Client: Which surface of the target does this antibody Fv cover?

Consultant: It covers a patch of helices, loops and strand on an HPr domain-containing protein from a Clostridiales bacterium, with both greasy and acidic side chains. Every structure and outcome here comes from computation, not from measured binding.

Client: Here is the target: MRELYVTLPDVQRVQKFVSTLTKLNGDFELVSGGHVLDARSLMGIFTLDLAHPILLRVYDESQPNINAMRPFLADGEEEIR

And the starting Fv: VH: EVQLQQSGAELVKAGASVKLSCPASGLSITLSDIHWVKQRPEQGLEWIGRIIPLVDDTKFDPKFQGKATITADTSSNTAYLQLSSLTSEDTAVYYCARLFSFGFDYWGQGTTLTVSS VL: DIQMTQSSSSFSVSLGDRVTITCKATEDIRVALAWYQQKPGSAPRLLISGASNLQTGVPSRFSGSGSGKDYTLSITSLQTEDVATYYCQQSSSNSYTFGGGTKLEIK

A model of the two together, with the target as the first chain:
Amino acid sequence: MRELYVTLPDVQRVQKFVSTLTKLNGDFELVSGGHVLDARSLMGIFTLDLAHPILLRVYDESQPNINAMRPFLADGEEEIR
Amino acid sequence: EVQLQQSGAELVKAGASVKLSCPASGLSITLSDIHWVKQRPEQGLEWIGRIIPLVDDTKFDPKFQGKATITADTSSNTAYLQLSSLTSEDTAVYYCARLFSFGFDYWGQGTTLTVSS
Amino acid sequence: DIQMTQSSSSFSVSLGDRVTITCKATEDIRVALAWYQQKPGSAPRLLISGASNLQTGVPSRFSGSGSGKDYTLSITSLQTEDVATYYCQQSSSNSYTFGGGTKLEIK
């Protein structure tokens, strides 16, 4: 499992994020305020504070999954090693 | 108040098709993850598939590939389940439900479908 | 294909009992598990989401636990209205699979 911070500042970014996740294998979770949400859940995402970076858990750390998250990474996450 | 107001009972002949409706109030179908669930008499719950209208994506359980089609009409705020080539195996109650994270938190009351020979 | 097995199809129970219903997944589903109650003639009702999160309006005598492959729904001090069929359901890897159900019956 790998943890990444993502930014989802508007509906268009959320739409792209969920569309990306529905095409990937494995599970993705968003963590906010001690609550764990399915990252594919549109209604769950819209309950979050989207003005700030959100912790994403990537359970299948395959290179395709990690690469697919790159467009959504918060500043400072772009050099994840 | 969130409601999924499914249509009433259907009686349909074998070999035909049927389209079941799931109109919603108090929620936007467009922004929702809507699922369909089958329950035969004396059997448990079976997931059929789901639609996420905002991202134009559908998924189905392999058992329902080619049997089921799921659509949504955002202008009428309604999701639909179409079943083709009906047989007695399709006689069941069909529920629509909304997914919120890791659970279906709202369910329609179910539509009873009876397939006659 | 993640399959869900509920260990018992039915229990004979008495009012006031502590009841434990178990559910086992064929793969690690972490916390992607829900519990539902269904009474005859009614749609299922969500009791627990995310393995342990009690839903609004569900009595506190219900609780859920587990992670990985093994999950438990507990009912303390069983009430008459708790006589129903209980289903687990996983939501991992773009799939949604129900257990076979466990029916509670008054003995």
């Amino acid at each position: 499992m790998r943890e990444l911070y993502v930014t989802l500042p508007d509906v268009q970014r959320v739409q792209k994020f969920v569309s990306t996740l529905t095409k990937l294998n494995g599970d993705f979770e968003l963590v906010s305020g001690g609550h764990v949400l399915d990252a594919r859940s549109l209604m769950g995402i819209f309950t979050l504070d989207l003005a700030h970076p959100i912790l994403l858990r990537v359970y299948d750390e395959s290179q395709p999954n990690i690469n697919a998250m790159r467009p959504f990474l918060a500043d400072g996450e772009e050099e994840i090693r | 108040e969130v409601q999924l107001q499914q249509s009433g009972a259907e009686l349909v002949k074998a070999g035909a098709s049927v389209k079941l409706s799931c109109p919603a109030s108090g929620l936007s179908i467009t922004l929702s993850d809507i699922h369909w669930v089958k329950q035969r008499p004396e059997q448990g719950l079976e997931w059929i598939g789901r639609i996420i209208p905002l991202v134009d994506d559908t998924k189905f359980d392999p058992k329902f590939q080619g049997k089921a089609t799921i659509t949504a009409d955002t202008s009428s705020n309604t999701a639909y389940l179409q079943l083709s080539s009906l047989t007695s195996e399709d006689t069941a109650v069909y529920y629509c439900a909304r997914l919120f994270s890791f659970g279906f938190d709202y369910w329609g009351q179910g539509t009873t479908l009876t397939v006659s020979s | 294909d993640i399959q869900m097995t509920q260990s018992s199809s039915s229990f004979s129970v008495s009012l006031g009992d502590r009841v434990t219903i178990t559910c086992k997944a064929t793969e690690d589903i972490r916390v992607a598990l829900a519990w539902y109650q269904q009474k005859p003639g009614s749609a299922p009702r969500l009791l627990i989401s995310g393995a342990s999160n009690l839903q609004t309006g569900v009595p506190s005598r219900f609780s859920g636990s587990g992670s990985g492959k093994d999950y438990t729904l507990s009912i303390t001090s069983l009430q008459t209205e708790d006589v129903a069929t209980y289903y687990c359901q996983q939501s991992s890897s773009n799939s949604y699979t129900f257990g076979g159900g466990t029916k509670l019956e008054i003995k």

Consultant: Numbering runs sequentially along each chain. Binder residues carry VH or VL, and the others belong to the target. Each step is compared with the incumbent, the best design so far.

Client: Take I to V at position 52 and F to W at position 100, both in VH. VH I52 rests on L42, and VH F100 on M43, G44 and T47. Is the pair favourable or unfavourable?

Consultant: Strongly unfavourable, as predicted, with no reliable binding pose. Valine may fall short of L42, or tryptophan may crowd the helix, but the swaps cannot be judged separately.

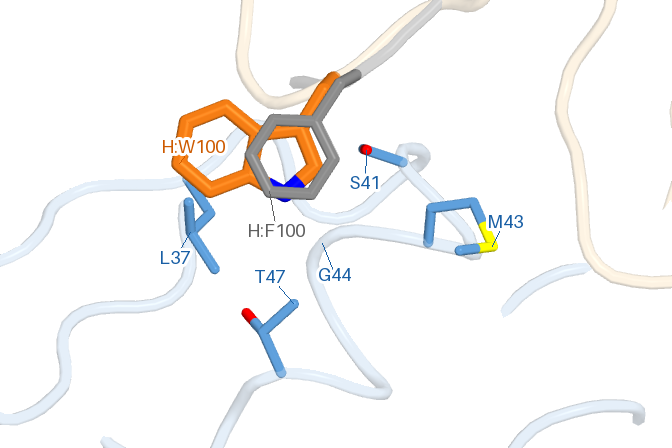
VH F to W at position 100 near L37, S41, M43, G44 and T47, with the old side chain gray, the new one orange and target residues blue. Dashes in these pictures mark polar contacts in a single prediction; the description keeps to bonds found in a majority of the models.

Client: VH V55 lies against Q15, V18 and S19. What would you anticipate from V to R at position 55?

Consultant: A steep predicted decline, and the complex becomes uncertain. A long, charged side chain probably suits this helix face less well than compact valine.

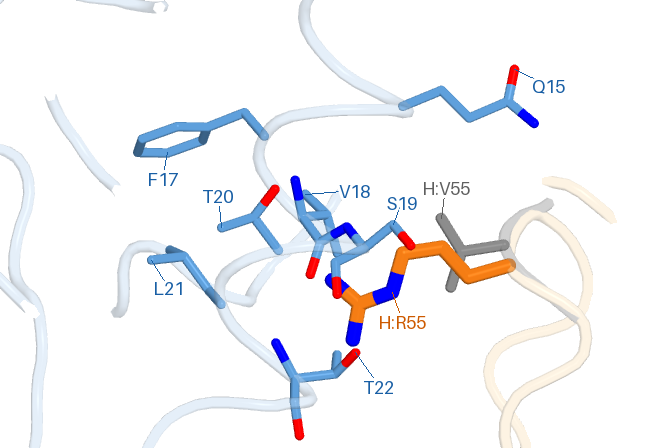
VH V to R at position 55, overlaid on the earlier pose, near Q15, V18, S19 and T22.

Client: Would V to S at position 55 of VH, against those same residues, improve our hit?

Consultant: No, it is a large predicted setback, again without a dependable pose. Since both a small polar residue and a big charged one lose, I infer that nonpolar contact around V18 matters.

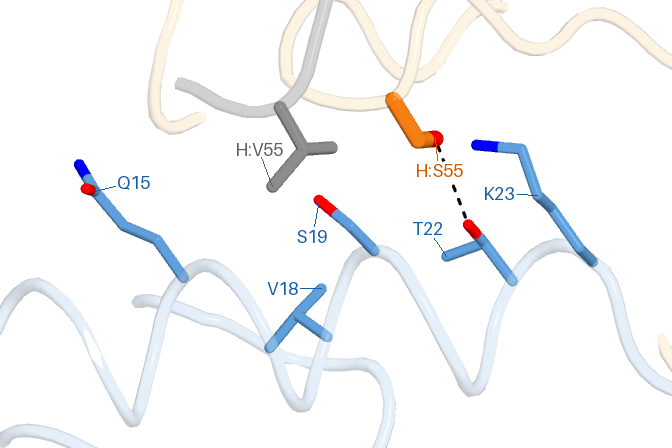
VH V to S at position 55, beside Q15, V18, S19, T22 and K23.

Client: VH F102, in CDR-H3, touches E29, V36, L37 and D38. How would F to Y at position 102 fare?

Consultant: Likely better, by the predictions, so it becomes the incumbent. Tyrosine lies against E29 and D38 and hydrogen-bonds to E29. The V36 and L37 contacts go, as does a salt bridge from VL R30 to E29. A ring with a hydrogen-bond donor plausibly suits this acidic spot.

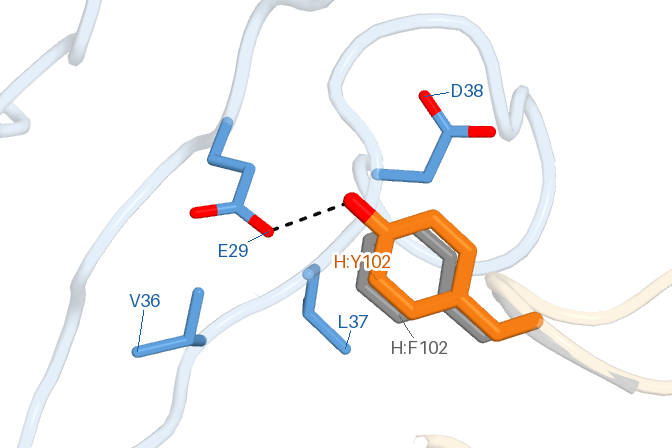
VH F to Y at position 102, with E29, V36, L37 and D38.

Client: VL R30 now leans on Y59. With R to I at position 30, which way does binding move?

Consultant: Sharply downward in the prediction, which settles on no clear pose. Losing a positive charge near D27 and E29 may be the cost, though arginine has no salt bridge in the incumbent, so the contacts alone do not explain it.

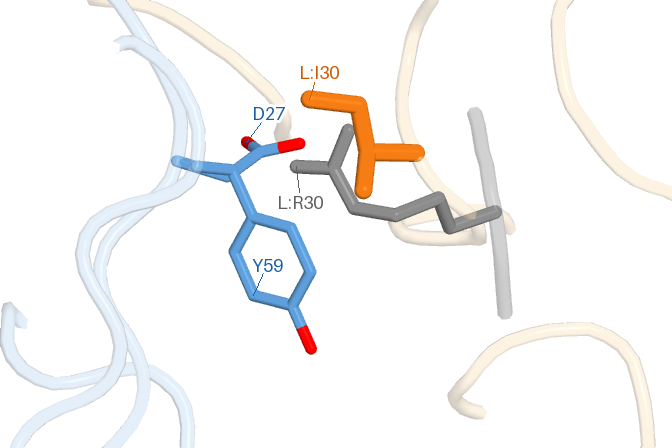
VL R to I at position 30, near D27 and Y59.

Client: Consider Y to W at position 102 of VH with R to K at position 30 of VL. The tyrosine bonds to E29 and touches D38, while the arginine meets Y59. Does this variant bind less well?

Consultant: No, it is predicted to bind better, and both swaps enter the incumbent. VH W102 spans E29, V36, L37 and D38, without tyrosine's hydrogen bond. VL K30 touches Y59 and forms a salt bridge with D27. Elsewhere, VL S93 gains a hydrogen bond to the G26 backbone, and VH R98 leaves M43. Broader ring contact and the charge pair could both help, but neither swap can claim the credit alone.

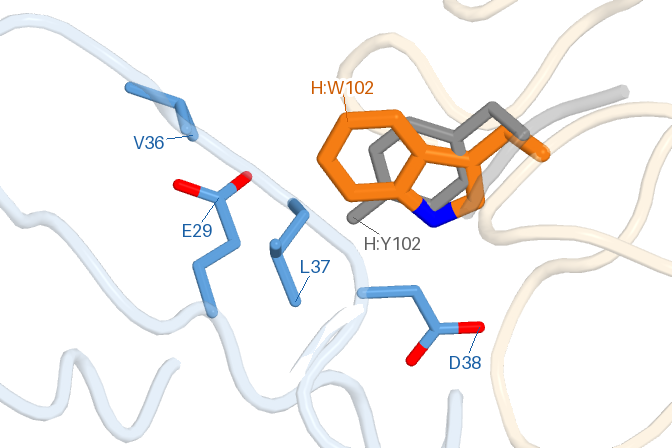
VH Y to W at position 102, with E29, V36, L37 and D38.

Client: With VL K30 on D27 and Y59, is K to I at position 30 favourable?

Consultant: It is predicted to be very unfavourable, leaving no trustworthy pose. Isoleucine cannot pair with D27. It has now lost to both arginine and lysine, which suggests a need for a long, positive side chain.

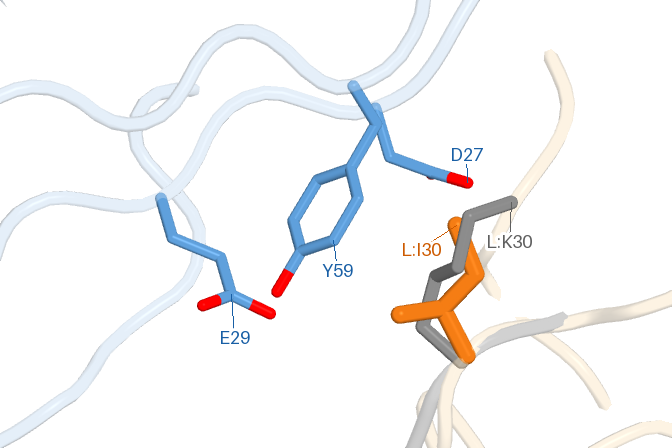
VL K to I at position 30, overlaid on the earlier pose, near D27, E29 and Y59.

Client: VH W102 covers E29, V36, L37 and D38. What do you expect from W to F at position 102?

Consultant: A large computed decline. Phenylalanine keeps only L37 and D38. VL K30 also loses its close contact with D27, and VL S93 lets go of G26. The larger ring seems to help seat the VL loops too. Tryptophan thus beats phenylalanine alongside VL K30, though this does not settle tryptophan against tyrosine.

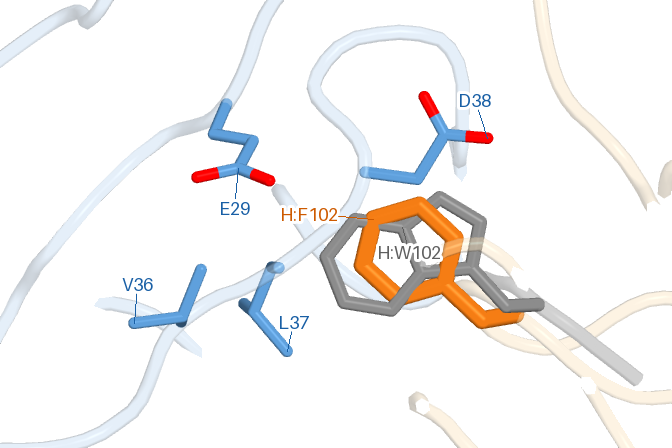
VH W to F at position 102, with E29, V36, L37 and D38.

Client: VH S101 hydrogen-bonds to the D38 backbone and, through its own backbone, to S41. Would S to V at position 101 be an improvement?

Consultant: No, a major predicted setback, with the docking left uncertain. Valine lacks the hydroxyl for the D38 bond, and its branch may crowd the site.

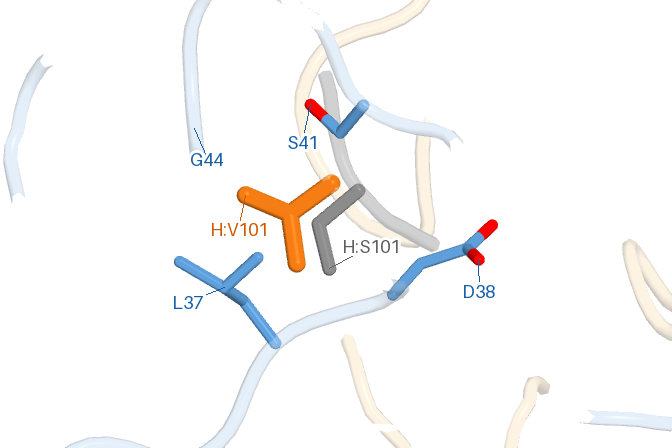
VH S to V at position 101, overlaid on the earlier pose, near L37, D38, S41 and G44.

Client: How would I to H at position 52 with F to M at position 100, both in VH, compare? VH I52 now just grazes T22 and L42, and VH F100 still covers M43, G44 and T47.

Consultant: Likely far worse, with no convincing modelled pose. Methionine gives up a flat ring that can lie close over G44, and histidine brings polarity near L42. Either could be responsible.

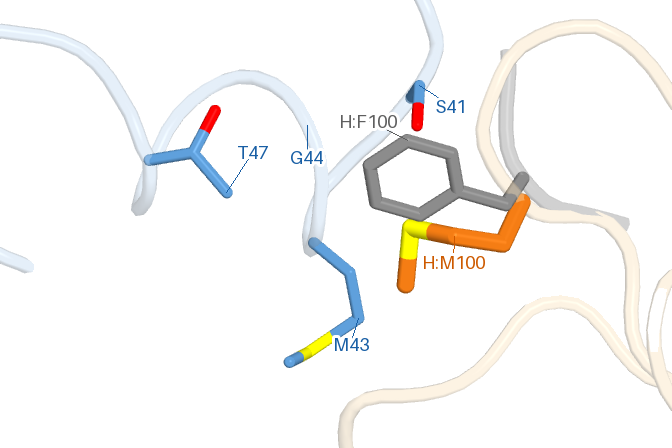
VH F to M at position 100, overlaid on the earlier pose, near S41, M43, G44 and T47.

Client: VL S91 only brushes D38. Where does S to V at position 91 take binding?

Consultant: Far downward, the prediction says, and no pose is credible. So faint a contact does not explain that; perhaps valine disturbs the shape of CDR-L3.

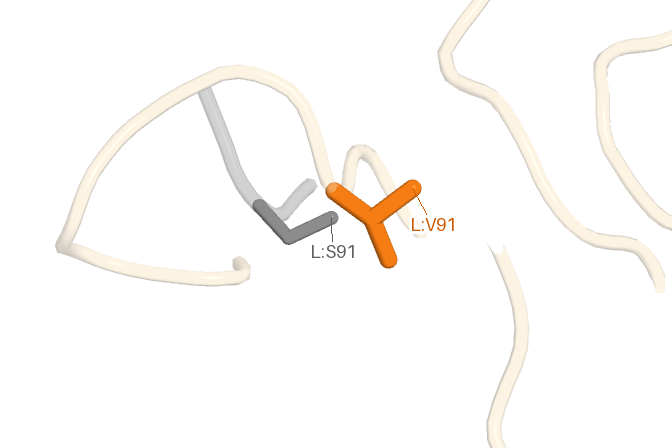
VL S to V at position 91, with no target residue close enough to draw.

Client: Take S to K at position 101 of VH and S to D at position 93 of VL. The first serine bonds to D38 and S41, the second to the G26 backbone and, through its own backbone, D27. Is binding weaker?

Consultant: Yes, much weaker as predicted, and the pose is unresolved. Lysine may be too long for its site, and aspartate may repel D27, but their effects are entangled.

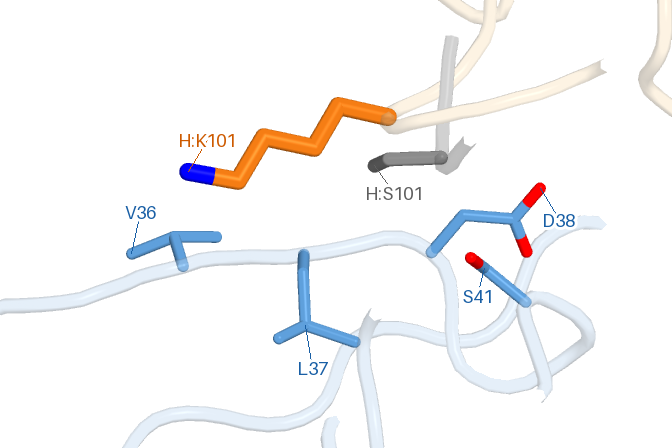
VH S to K at position 101, near V36, L37, D38 and S41.

Client: Is S to N at position 101 of VH favourable together with S to A at position 92 of VL? The former serine holds D38 and S41, and the latter hydrogen-bonds to D27.

Consultant: Highly unfavourable in the model, which cannot place the binder reliably. Alanine removes the hydroxyl facing D27, and asparagine, though polar, may be too bulky. Either or both could matter.

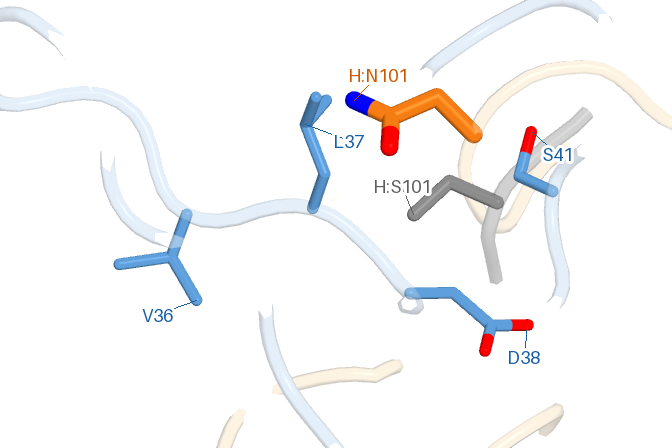
VH S to N at position 101, near V36, L37, D38 and S41.

Client: What would you anticipate from F to L at position 100 of VH, where the ring meets M43, G44 and T47, plus S to I at position 92 of VL, where serine bonds to D27?

Consultant: A severe predicted decline, without a firm pose. Leucine may cover the helix less well, while isoleucine offers D27 no hydrogen bond. The pairing hides which matters more.

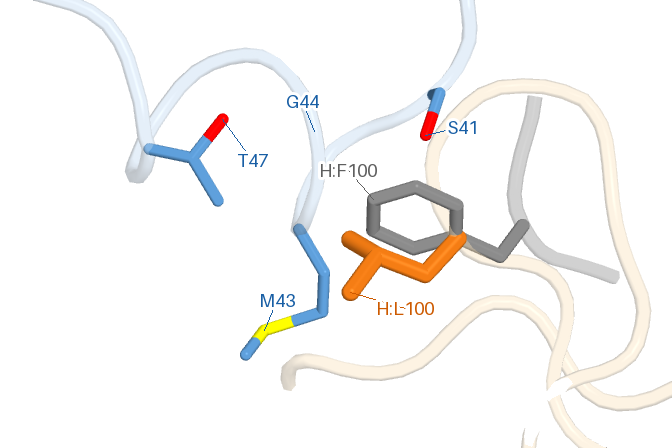
VH F to L at position 100, near S41, M43, G44 and T47.

Client: Would S to E at position 92 of VL, again the serine bonded to D27, improve our hit?

Consultant: No, the prediction is a large setback with an uncertain pose. Glutamate probably repels D27, and like alanine and isoleucine it lacks serine's donor hydroxyl.

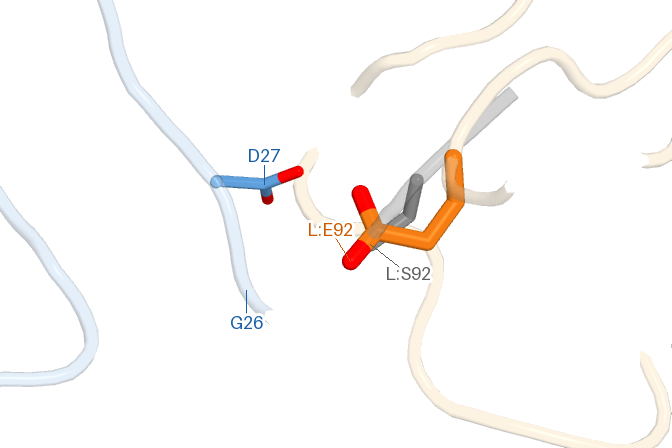
VL S to E at position 92, near G26 and D27.

Client: Which design comes out best overall?

Consultant: The one carrying F to W at position 102 of VH and R to K at position 30 of VL. It is predicted to bind far better than the start, with a confidently modelled interface.

Its sequence is: VH: EVQLQQSGAELVKAGASVKLSCPASGLSITLSDIHWVKQRPEQGLEWIGRIIPLVDDTKFDPKFQGKATITADTSSNTAYLQLSSLTSEDTAVYYCARLFSWGFDYWGQGTTLTVSS VL: DIQMTQSSSSFSVSLGDRVTITCKATEDIKVALAWYQQKPGSAPRLLISGASNLQTGVPSRFSGSGSGKDYTLSITSLQTEDVATYYCQQSSSNSYTFGGGTKLEIK

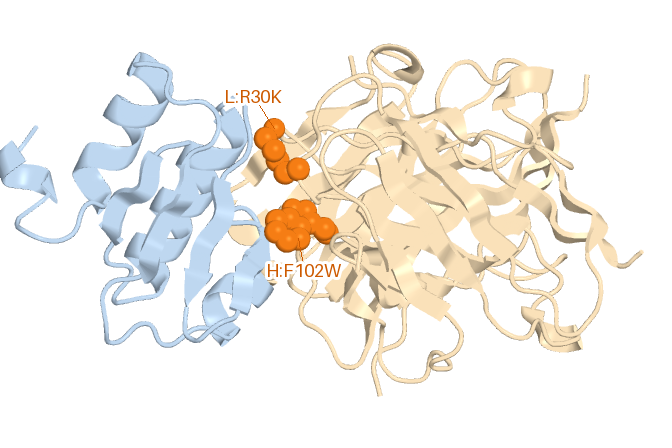
The final complex, with the target pale blue, the binder pale orange and the side chains that differ from the start as orange spheres.

Client: So what does this target want from a binder?

Consultant: The predictions favour a large aromatic at VH 102, across E29, V36, L37 and D38, and a positive side chain at VL 30, near D27 and Y59. Tryptophan with lysine is the best pairing tried. They favour small hydroxyl side chains at VH 101, for the D38 backbone, and at VL 92 and 93, for D27 and G26.

On the helices, they favour compact, nonpolar VH V55 against V18 and retaining VH F100 over M43, G44 and T47, although VH F100, like VH I52 and VL S93, is only ever changed in pairs. VH L54, on Q15 and L42, and VL N94, on T22 and R40, complete the interface but are untested.

The predictions argue against acids beside D27, isoleucine at VL 30, polar or charged residues at VH 55, and added bulk at VH 101 or VL 91.